Student: A loop tryptophan stands out at this site on basic phospholipase A2 1 from Naja melanoleuca. What does an antibody Fv need to bind here?

Target: NLYQFKNMIHCTVPNRPWWHFANYGCYCGRGGKGTPVDDLDRCCQIHDKCYDEAEKISGCWPYIKTYTYESCQGTLTCKDGGKCAASVCDCDRVAANCFARATYNDKNYNIDFNARCQ

Starting Fv: VH: QVQLQQSGPRLVRPSQTLSLTCAISGDSITSRYSSWSWIRQSPSRGLEWLGRTVYRSSWRNDYAVSVKSRITVNPDTSRNQFTLQLNSVTPEDTALYYCARMGREGRLTGFAFHYWGQGTLVTVSS VL: QSALTQPASVSGSPGQSITISCTGTSSLIRDGAYLSWYQQHPDKAPKVLLYEVSKRPSGVSSRFSGSKSGNTASLTISGLQAEDQADYHCSSITEDFRTVFGGGTKLTVL

Folding the sequences together gives this model.
């Protein structure tokens, strides 16, 4: 669920509050149209598409589905065998690690979506 | 601003089909961030969510277990509206019926019903 | 029987604080993020007071606050006013995106 994703971000990017990733570029936090403005925004675009695929599973709603994972004591590890929980957890794990590797450009926070995301 | 306007008959005979319509203005029924629900209320049962339709590349419907054998929620993109059909009604289906909009994005609407229709009291009796 | 349990009624006097409880399962309350509260006056549609446990929509008084502890969520109304006399409903979302409502609580302002 979204709460678990926020916790993953905290574990992989401990020096930034999670809401810095909730209004960034064209894809982080809302979206999603236009060309991603940088590699971090591309992480969010991939995460959005990952959620779209998971939603094709019957009864699977990524913001709501609770999964089981191991965090902050090593590598983020998804523990579920069920199709929905495993898929959503993997979406979140990949994105959280992607955020840790990408450069955060302060100028891309809170951009003019209507002007820049065509 | 989003507005939901209900219409439909207020009296239905037992064993017939209850049909209600909800017309949407200020939003599109195909909005990625919205889902469209029917909810009913009676003194004995309180508020009861009946079902939902939502657009994701195709229409996806989910229904409450208590009514899933009798209910259909039909979107109509050309008229920007959705309908409730509840088959084989009994007097226990007498209730005040609402349509309502829920946002899917947790940041804007928090999966809450911020917009409701005016309500339609439907009586099921002979 | 609803999967969310509320007291049938509560009462208070103007100026007092009251709390309405909503108890459910771990998936609906403890582990869920999407608990909402609705106020309903007679002959009107429900109006959202709180969403995501404690967030207030624009136009909702800061007298309304929400919290949760374990499997119980709480709506607190401080500085009780006559206009607060209404029905109050809690609501949550199942993991498969179904909405559950509590049985409702009638608040009487004495």
């Amino acid at each position: 669920n979204l709460y678990q994703f926020k916790n993953m971000i905290h574990c992989t990017v401990p020096n930034r509050p999670w809401w810095h990733f909730a209004n960034y570029g064209c894809y982080c936090g809302r979206g999603g149209k236009g060309t991603p403005v940088d590699d971090l925004d591309r992480c969010c675009q991939i995460h959005d598409k990952c959620y779209d695929e998971a939603e094709k599973i019957s009864g699977c709603w990524p913001y709501i589905k609770t999964y089981t994972y191991e965090s902050c004591q090593g590598t983020l590890t998804c523990k579920d065998g069920g199709k929905c929980a495993a898929s959503v957890c993997d979406c979140d794990r990949v994105a959280a690690n992607c955020f840790a590797r990408a450069t955060y450009n302060d100028k891309n926070y809170n951009i003019d979506f209507n002007a820049r995301c065509q | 601003q989003v507005q939901l306007q209900q219409s439909g008959p207020r009296l239905v005979r037992p064993s017939q089909t209850l049909s209600l319509t909800c017309a949407i203005s200020g939003d599109s029924i195909t909005s990625r961030y919205s889902s469209w629900s029917w909810i009913r209320q009676s003194p004995s049962r309180g508020l009861e969510w009946l079902g939902r339709t939502v657009y994701r590349s195709s229409w996806r419907n989910d229904y409450a277990v208590s009514v899933k054998s009798r209910i259909t929620v039909n979107p109509d993109t050309s008229r920007n509206q959705f309908t409730l059909q509840l088959n084989s009604v009994t007097p226990e289906d007498t209730a005040l019926y609402y349509c309502a909009r829920m946002g899917r994005e947790g940041r804007l609407t928090g999966f809450a019903f911020h917009y409701w229709g005016q309500g339609t009291l439907v009586t099921v009796s002979s | 029987q609803s999967a969310l349990t509320q007291p049938a009624s509560v009462s208070g006097s103007p100026g007092q604080s009251i709390t309405i409880s909503c108890t459910g399962t771990s998936s609906l309350i403890r582990d869920g993020a999407y608990l909402s509260w609705y106020q309903q006056h007679p002959d009107k549609a429900p109006k959202v007071l709180l969403y995501e446990v404690s967030k207030r929509p624009s136009g909702v008084s800061s007298r309304f606050s929400g919290s949760k502890s374990g499997n119980t969520a709480s709506l607190t109304i401080s500085g009780l006013q006559a206009e607060d006399q209404a029905d109050y409903h809690c609501s949550s979302i199942t993991e498969d995106f179904r909405t559950v409502f509590g049985g409702g609580t009638k608040l009487t302002v004495l």

Tutor: The structures and binding effects we discuss are all predicted, not measured. Numbering is sequential along each chain, and each mutant is compared with the baseline, the best design so far.

Student: What does heavy-chain Y33T do in CDR-H1?

Tutor: It is predicted to be harmless. Threonine loses tyrosine's hydrogen bond to the target's G31 backbone, though a new bond from heavy-chain R107 to target N23 may compensate.

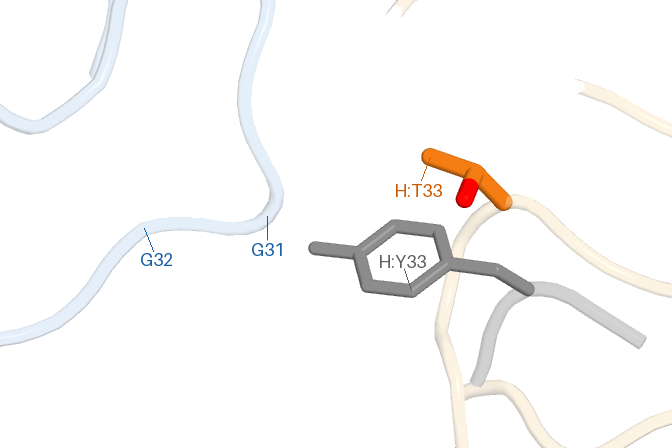
Heavy-chain Y33T near target G31 and G32, with the old side chain gray, the new one orange and target residues blue. Throughout, dashed lines are the polar contacts of just the one model drawn; the text goes by what most predictions agree on, which may be fewer bonds.

Student: And heavy-chain F111Y in CDR-H3, with light-chain D96N in CDR-L3?

Tutor: The mutant ranks level with the baseline. The pose shifts, but either ring rests against target Y63 and I64. Asparagine meets target G59, which aspartate only grazes.

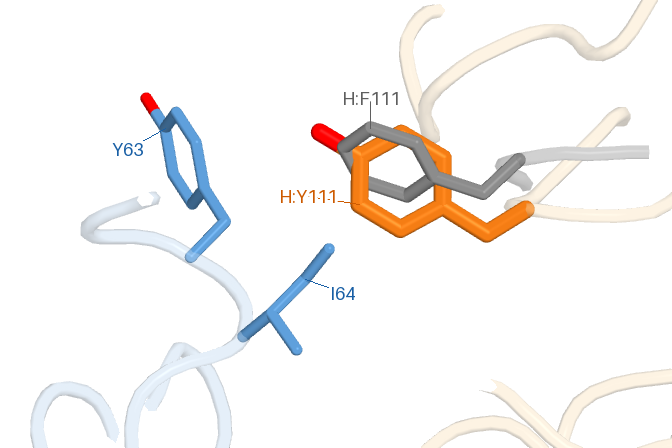
Heavy-chain F111Y beside target Y63 and I64.

Student: What about heavy-chain F111Y alone?

Tutor: Predicted affinity is essentially unchanged. Contact with target Y63 and I64 persists, suggesting room for the added hydroxyl.

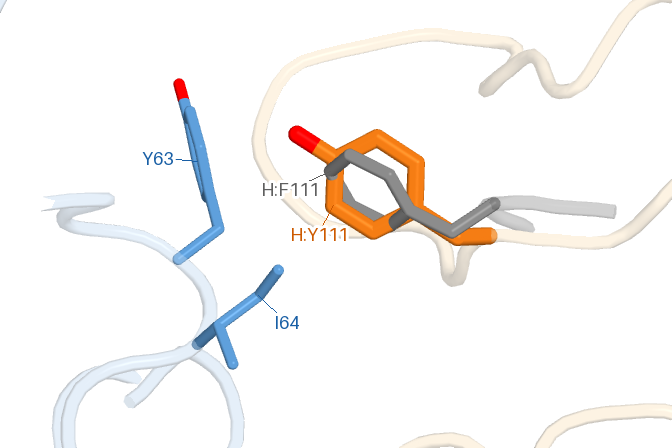
Heavy-chain F111Y with target Y63 and I64.

Student: How does light-chain E95A/F97M fare in CDR-L3?

Tutor: It ranks lower. Alanine gives up the salt bridge to target K65 and the hydrogen bond to T66. Methionine still touches target W61 and I64, and the pose shifts. Either substitution could be responsible.

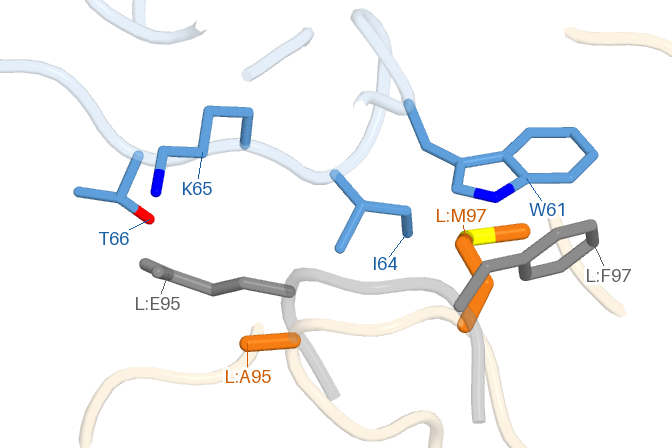
Light-chain E95A/F97M with target W61, I64, K65 and T66.

Student: And light-chain F97L?

Tutor: That is predicted to be harmful. Phenylalanine lies against target W61 and I64, and leucine may be too small to replace it. The mutant cannot be placed reliably, so its contacts are unknown.

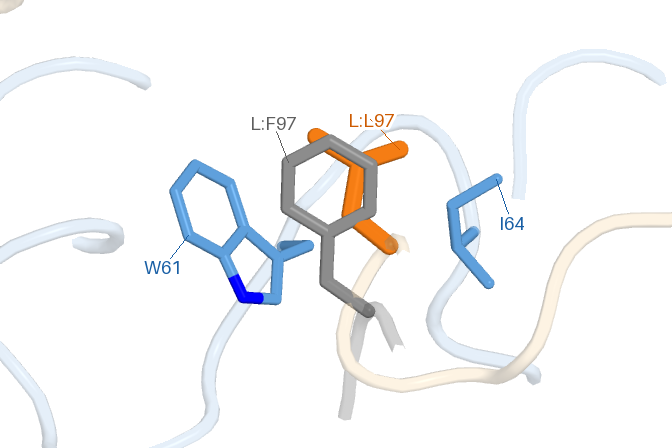
Light-chain F97L near target W61 and I64.

Student: What happens with heavy-chain R104S in CDR-H3?

Tutor: The ranking holds steady. Serine loses the salt bridge to target E55, which seems dispensable here, perhaps because heavy-chain R56 also pairs with that glutamate.

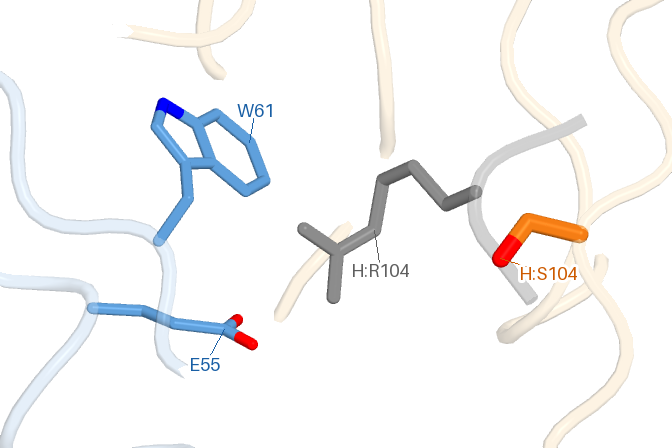
Heavy-chain R104S near target E55 and W61.

Student: Does light-chain I93M in CDR-L3 matter?

Tutor: It is predicted to be harmless. Both hydrophobic side chains reach target I64, and new polar contacts elsewhere bring no net gain.

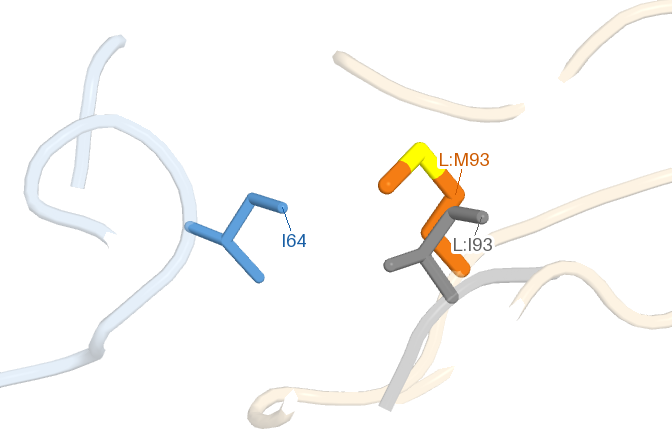
Light-chain I93M beside target I64.

Student: What about heavy-chain F111V?

Tutor: Predicted affinity is lower. No trustworthy pose emerges, but short, branched valine probably cannot cover target Y63 and I64 as phenylalanine and tyrosine do.

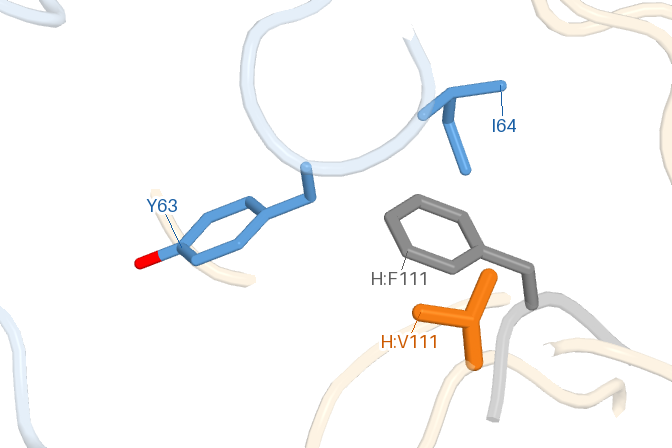
Heavy-chain F111V near target Y63 and I64.

Student: And light-chain E95D?

Tutor: It ranks about the same. In a shifted pose, the shorter acid touches target K65 without a salt bridge and keeps the hydrogen bond to T66. The bridge itself therefore looks optional.

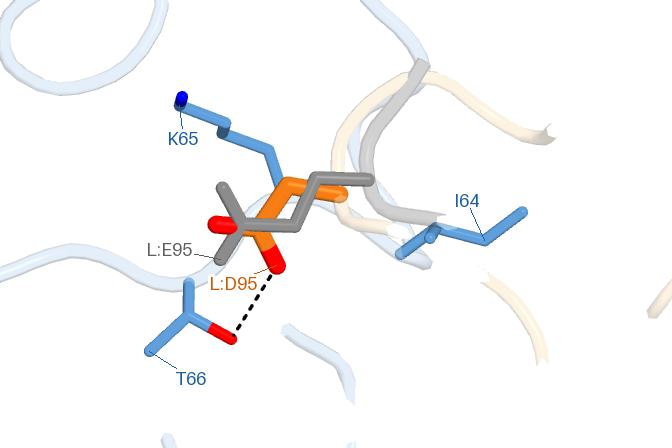
Light-chain E95D with target I64, K65 and T66.

Student: What does light-chain Y34L/F97L do?

Tutor: It ranks lower. The original CDR-L1 tyrosine touches target Y63 and I64 and hydrogen-bonds to the Y63 backbone, while the mutant's placement is uncertain. Since F97L alone ranks lower, we cannot judge Y34L.

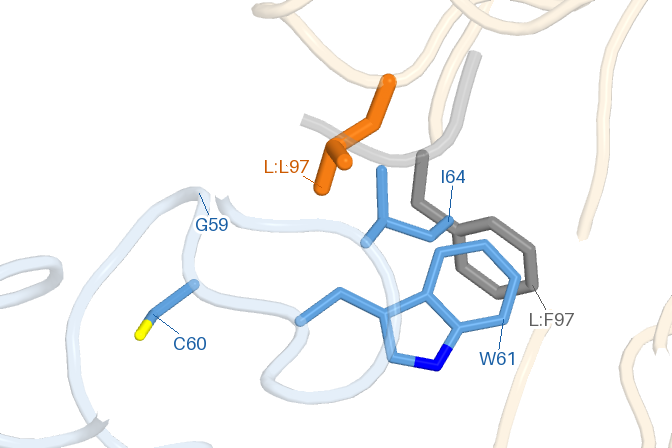
Light-chain F97L near target G59, C60, W61 and I64.

Student: How about heavy-chain G106S/R107Y in CDR-H3?

Tutor: Predicted affinity is higher, and this mutant replaces the starting design as the baseline. Arginine touches target G29, whereas tyrosine also reaches A22 and C28 and hydrogen-bonds to H47. A ring with a polar tip plausibly suits this pocket. Serine, like the glycine before it, makes no lasting contact, but neither substitution is isolated.

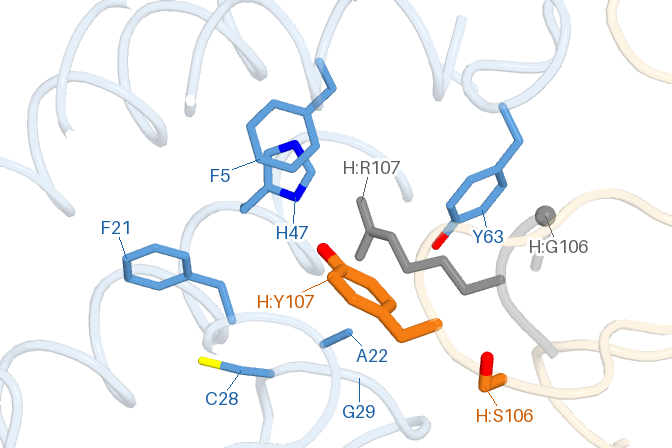
Heavy-chain G106S/R107Y, with the old binder laid onto the new pose, among target F5, F21, A22, C28, G29, H47 and Y63.

Student: And light-chain Y34M?

Tutor: It is predicted to be helpful and joins the baseline. Methionine gives up target I64 and the backbone bond to Y63, but still touches Y63 and gains L2. Its flexibility may suit that hydrophobic patch. Heavy-chain Y107 also settles against target C44 and H47.

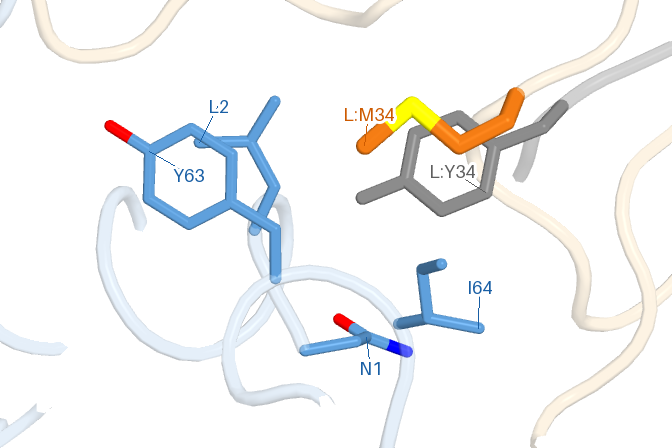
Light-chain Y34M with target N1, L2, Y63 and I64.

Student: What about its neighbor, light-chain A33E?

Tutor: This mutant ranks lower. Alanine grazes target L2 and Y3, while glutamate presses against Y3. Heavy-chain L108 loses contact with target L2 and I9 and its backbone bond to Y63, so the larger, charged residue may unsettle CDR-H3.

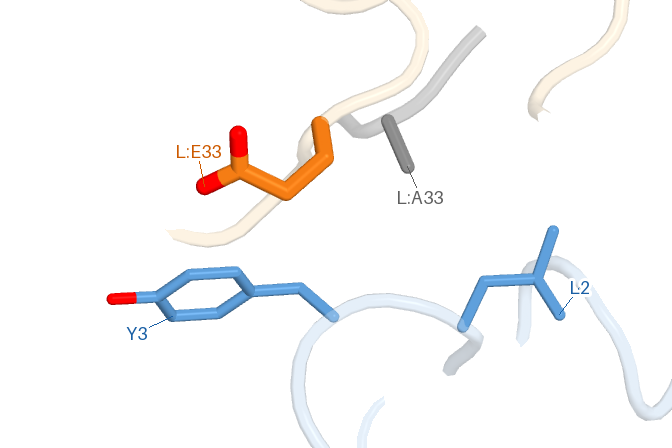
Light-chain A33E beside target L2 and Y3.

Student: What does light-chain E52F do in CDR-L2?

Tutor: Predicted affinity stays similar, so glutamate remains. A salt bridge to target K6 gives way to nonpolar contact with L2 and K6, apparently an even trade.

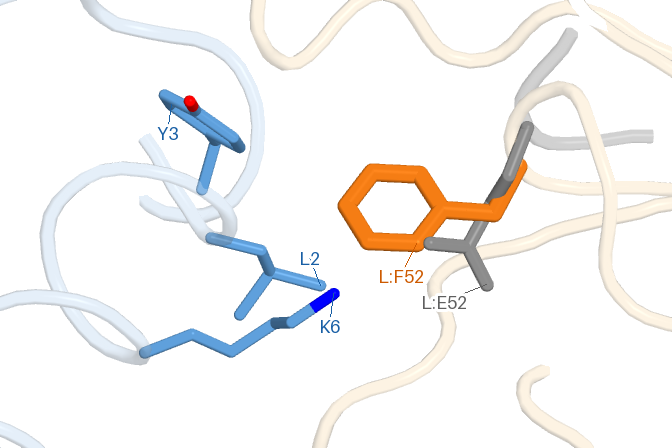
Light-chain E52F with target L2, Y3 and K6.

Student: And light-chain L28D/M34Y in CDR-L1?

Tutor: The pair is predicted to be harmful. Neither residue at position 28 holds a target contact. Tyrosine bonds to the backbone of target L2 and Y63 and touches I64, replacing methionine's hydrophobic fit. That agrees with the earlier preference for methionine, though L28D may contribute.

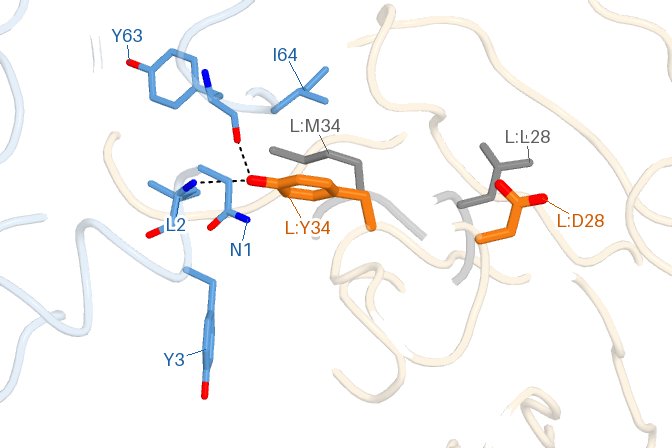
Light-chain L28D/M34Y with target N1, L2, Y3, Y63 and I64.

Student: How does heavy-chain R104S/T109G fare in CDR-H3?

Tutor: Predicted affinity is far lower. In this baseline, arginine lies against target Y63 and hydrogen-bonds to it, while threonine brushes L2 and Y63. Those contacts vanish, and heavy-chain Y107 loses target A22 and C28. The arginine may matter more than it did earlier, or glycine may loosen the loop.

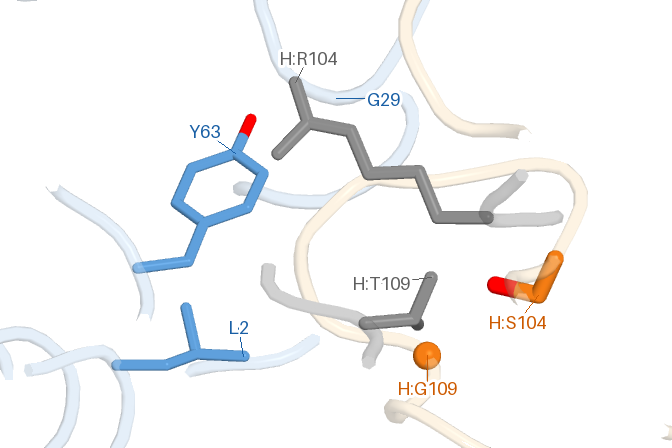
Heavy-chain R104S/T109G near target L2, G29 and Y63.

Student: What about light-chain K55L in CDR-L2?

Tutor: It ranks higher and enters the baseline. Lysine has no stable target contact, whereas leucine meets target W18, as heavy-chain T109 now does too. Covering that tryptophan with nonpolar surface is the likely benefit.

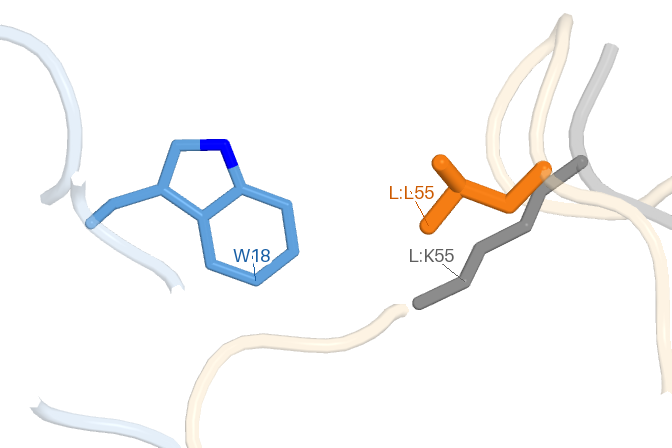
Light-chain K55L beside target W18.

Student: And heavy-chain T109A with light-chain F97S?

Tutor: Together they are predicted to be harmful. Alanine loses target W18 and only skims L2. Serine touches and hydrogen-bonds to target W61 but loses I64. Reduced hydrophobic coverage at either position could explain it.

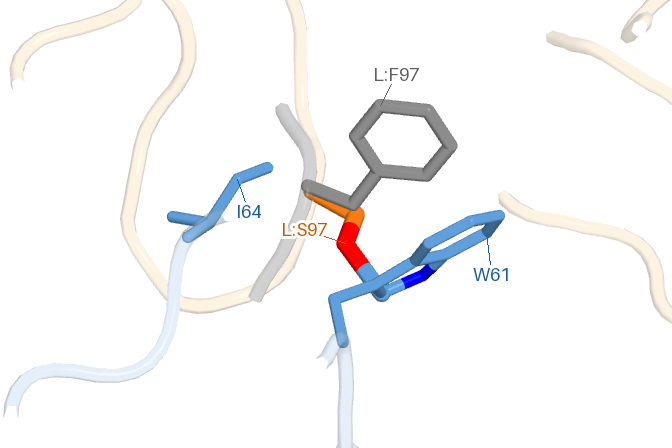
Light-chain F97S with target W61 and I64.

Student: What does heavy-chain R32Y do in CDR-H1?

Tutor: Predicted affinity is probably lower, so arginine stays. Tyrosine touches target D48 and D52 and hydrogen-bonds to D52, but lacks arginine's salt bridge to D52 and its bond to the D48 backbone. This acidic patch may prefer a positive charge.

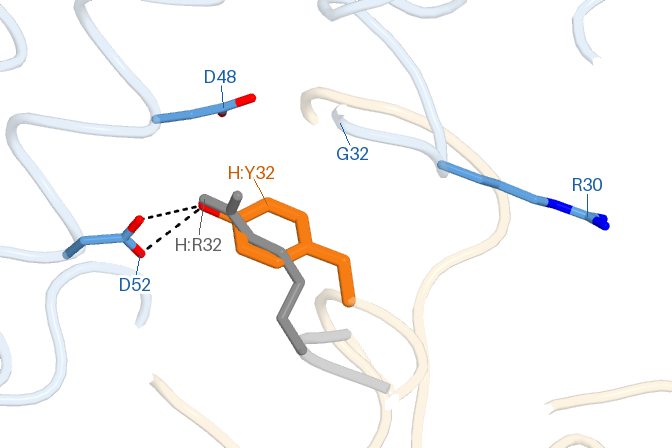
Heavy-chain R32Y near target R30, G32, D48 and D52.

Student: Which design ranks highest overall?

Tutor: The one carrying heavy-chain G106S/R107Y and light-chain Y34M/K55L. Its predicted affinity is far higher than the starting design's, with moderate confidence in the modelled interface.

Final Fv: VH: QVQLQQSGPRLVRPSQTLSLTCAISGDSITSRYSSWSWIRQSPSRGLEWLGRTVYRSSWRNDYAVSVKSRITVNPDTSRNQFTLQLNSVTPEDTALYYCARMGRESYLTGFAFHYWGQGTLVTVSS VL: QSALTQPASVSGSPGQSITISCTGTSSLIRDGAMLSWYQQHPDKAPKVLLYEVSLRPSGVSSRFSGSKSGNTASLTISGLQAEDQADYHCSSITEDFRTVFGGGTKLTVL

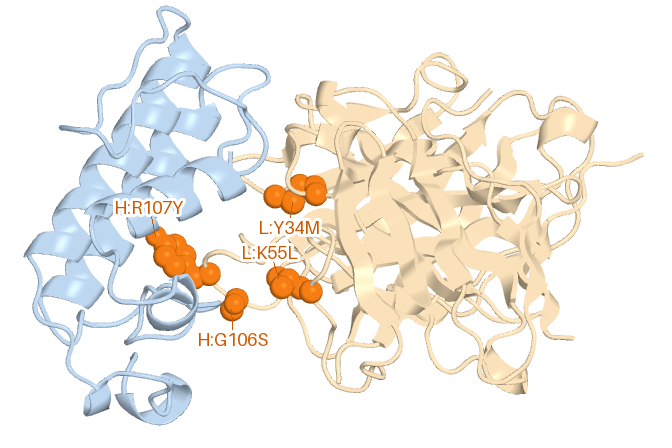
The final complex, with the target pale blue, the binder pale orange and side chains that differ from the start as orange spheres.

Student: So what does this target want from a binder?

Tutor: The predictions favor hydrophobic coverage with polar contacts around it. Heavy-chain Y107 reaches target H47, while heavy-chain L108 nestles among target L2, F5, I9, W18, F21 and A22. Light-chain methionine at 34 suits target L2 and Y63, and light-chain leucine at 55 covers target W18. Aromatic rings at heavy-chain 111 and light-chain 97 suit the target loop bearing W61, Y63 and I64.

Among the polar contacts, heavy-chain R32 is probably worth keeping opposite target D52, and either acid serves at light-chain 95, near target K65 and T66. The predictions argue against shrinking those aromatic residues, placing glutamate at light-chain 33, or trimming heavy-chain R104 and T109 together.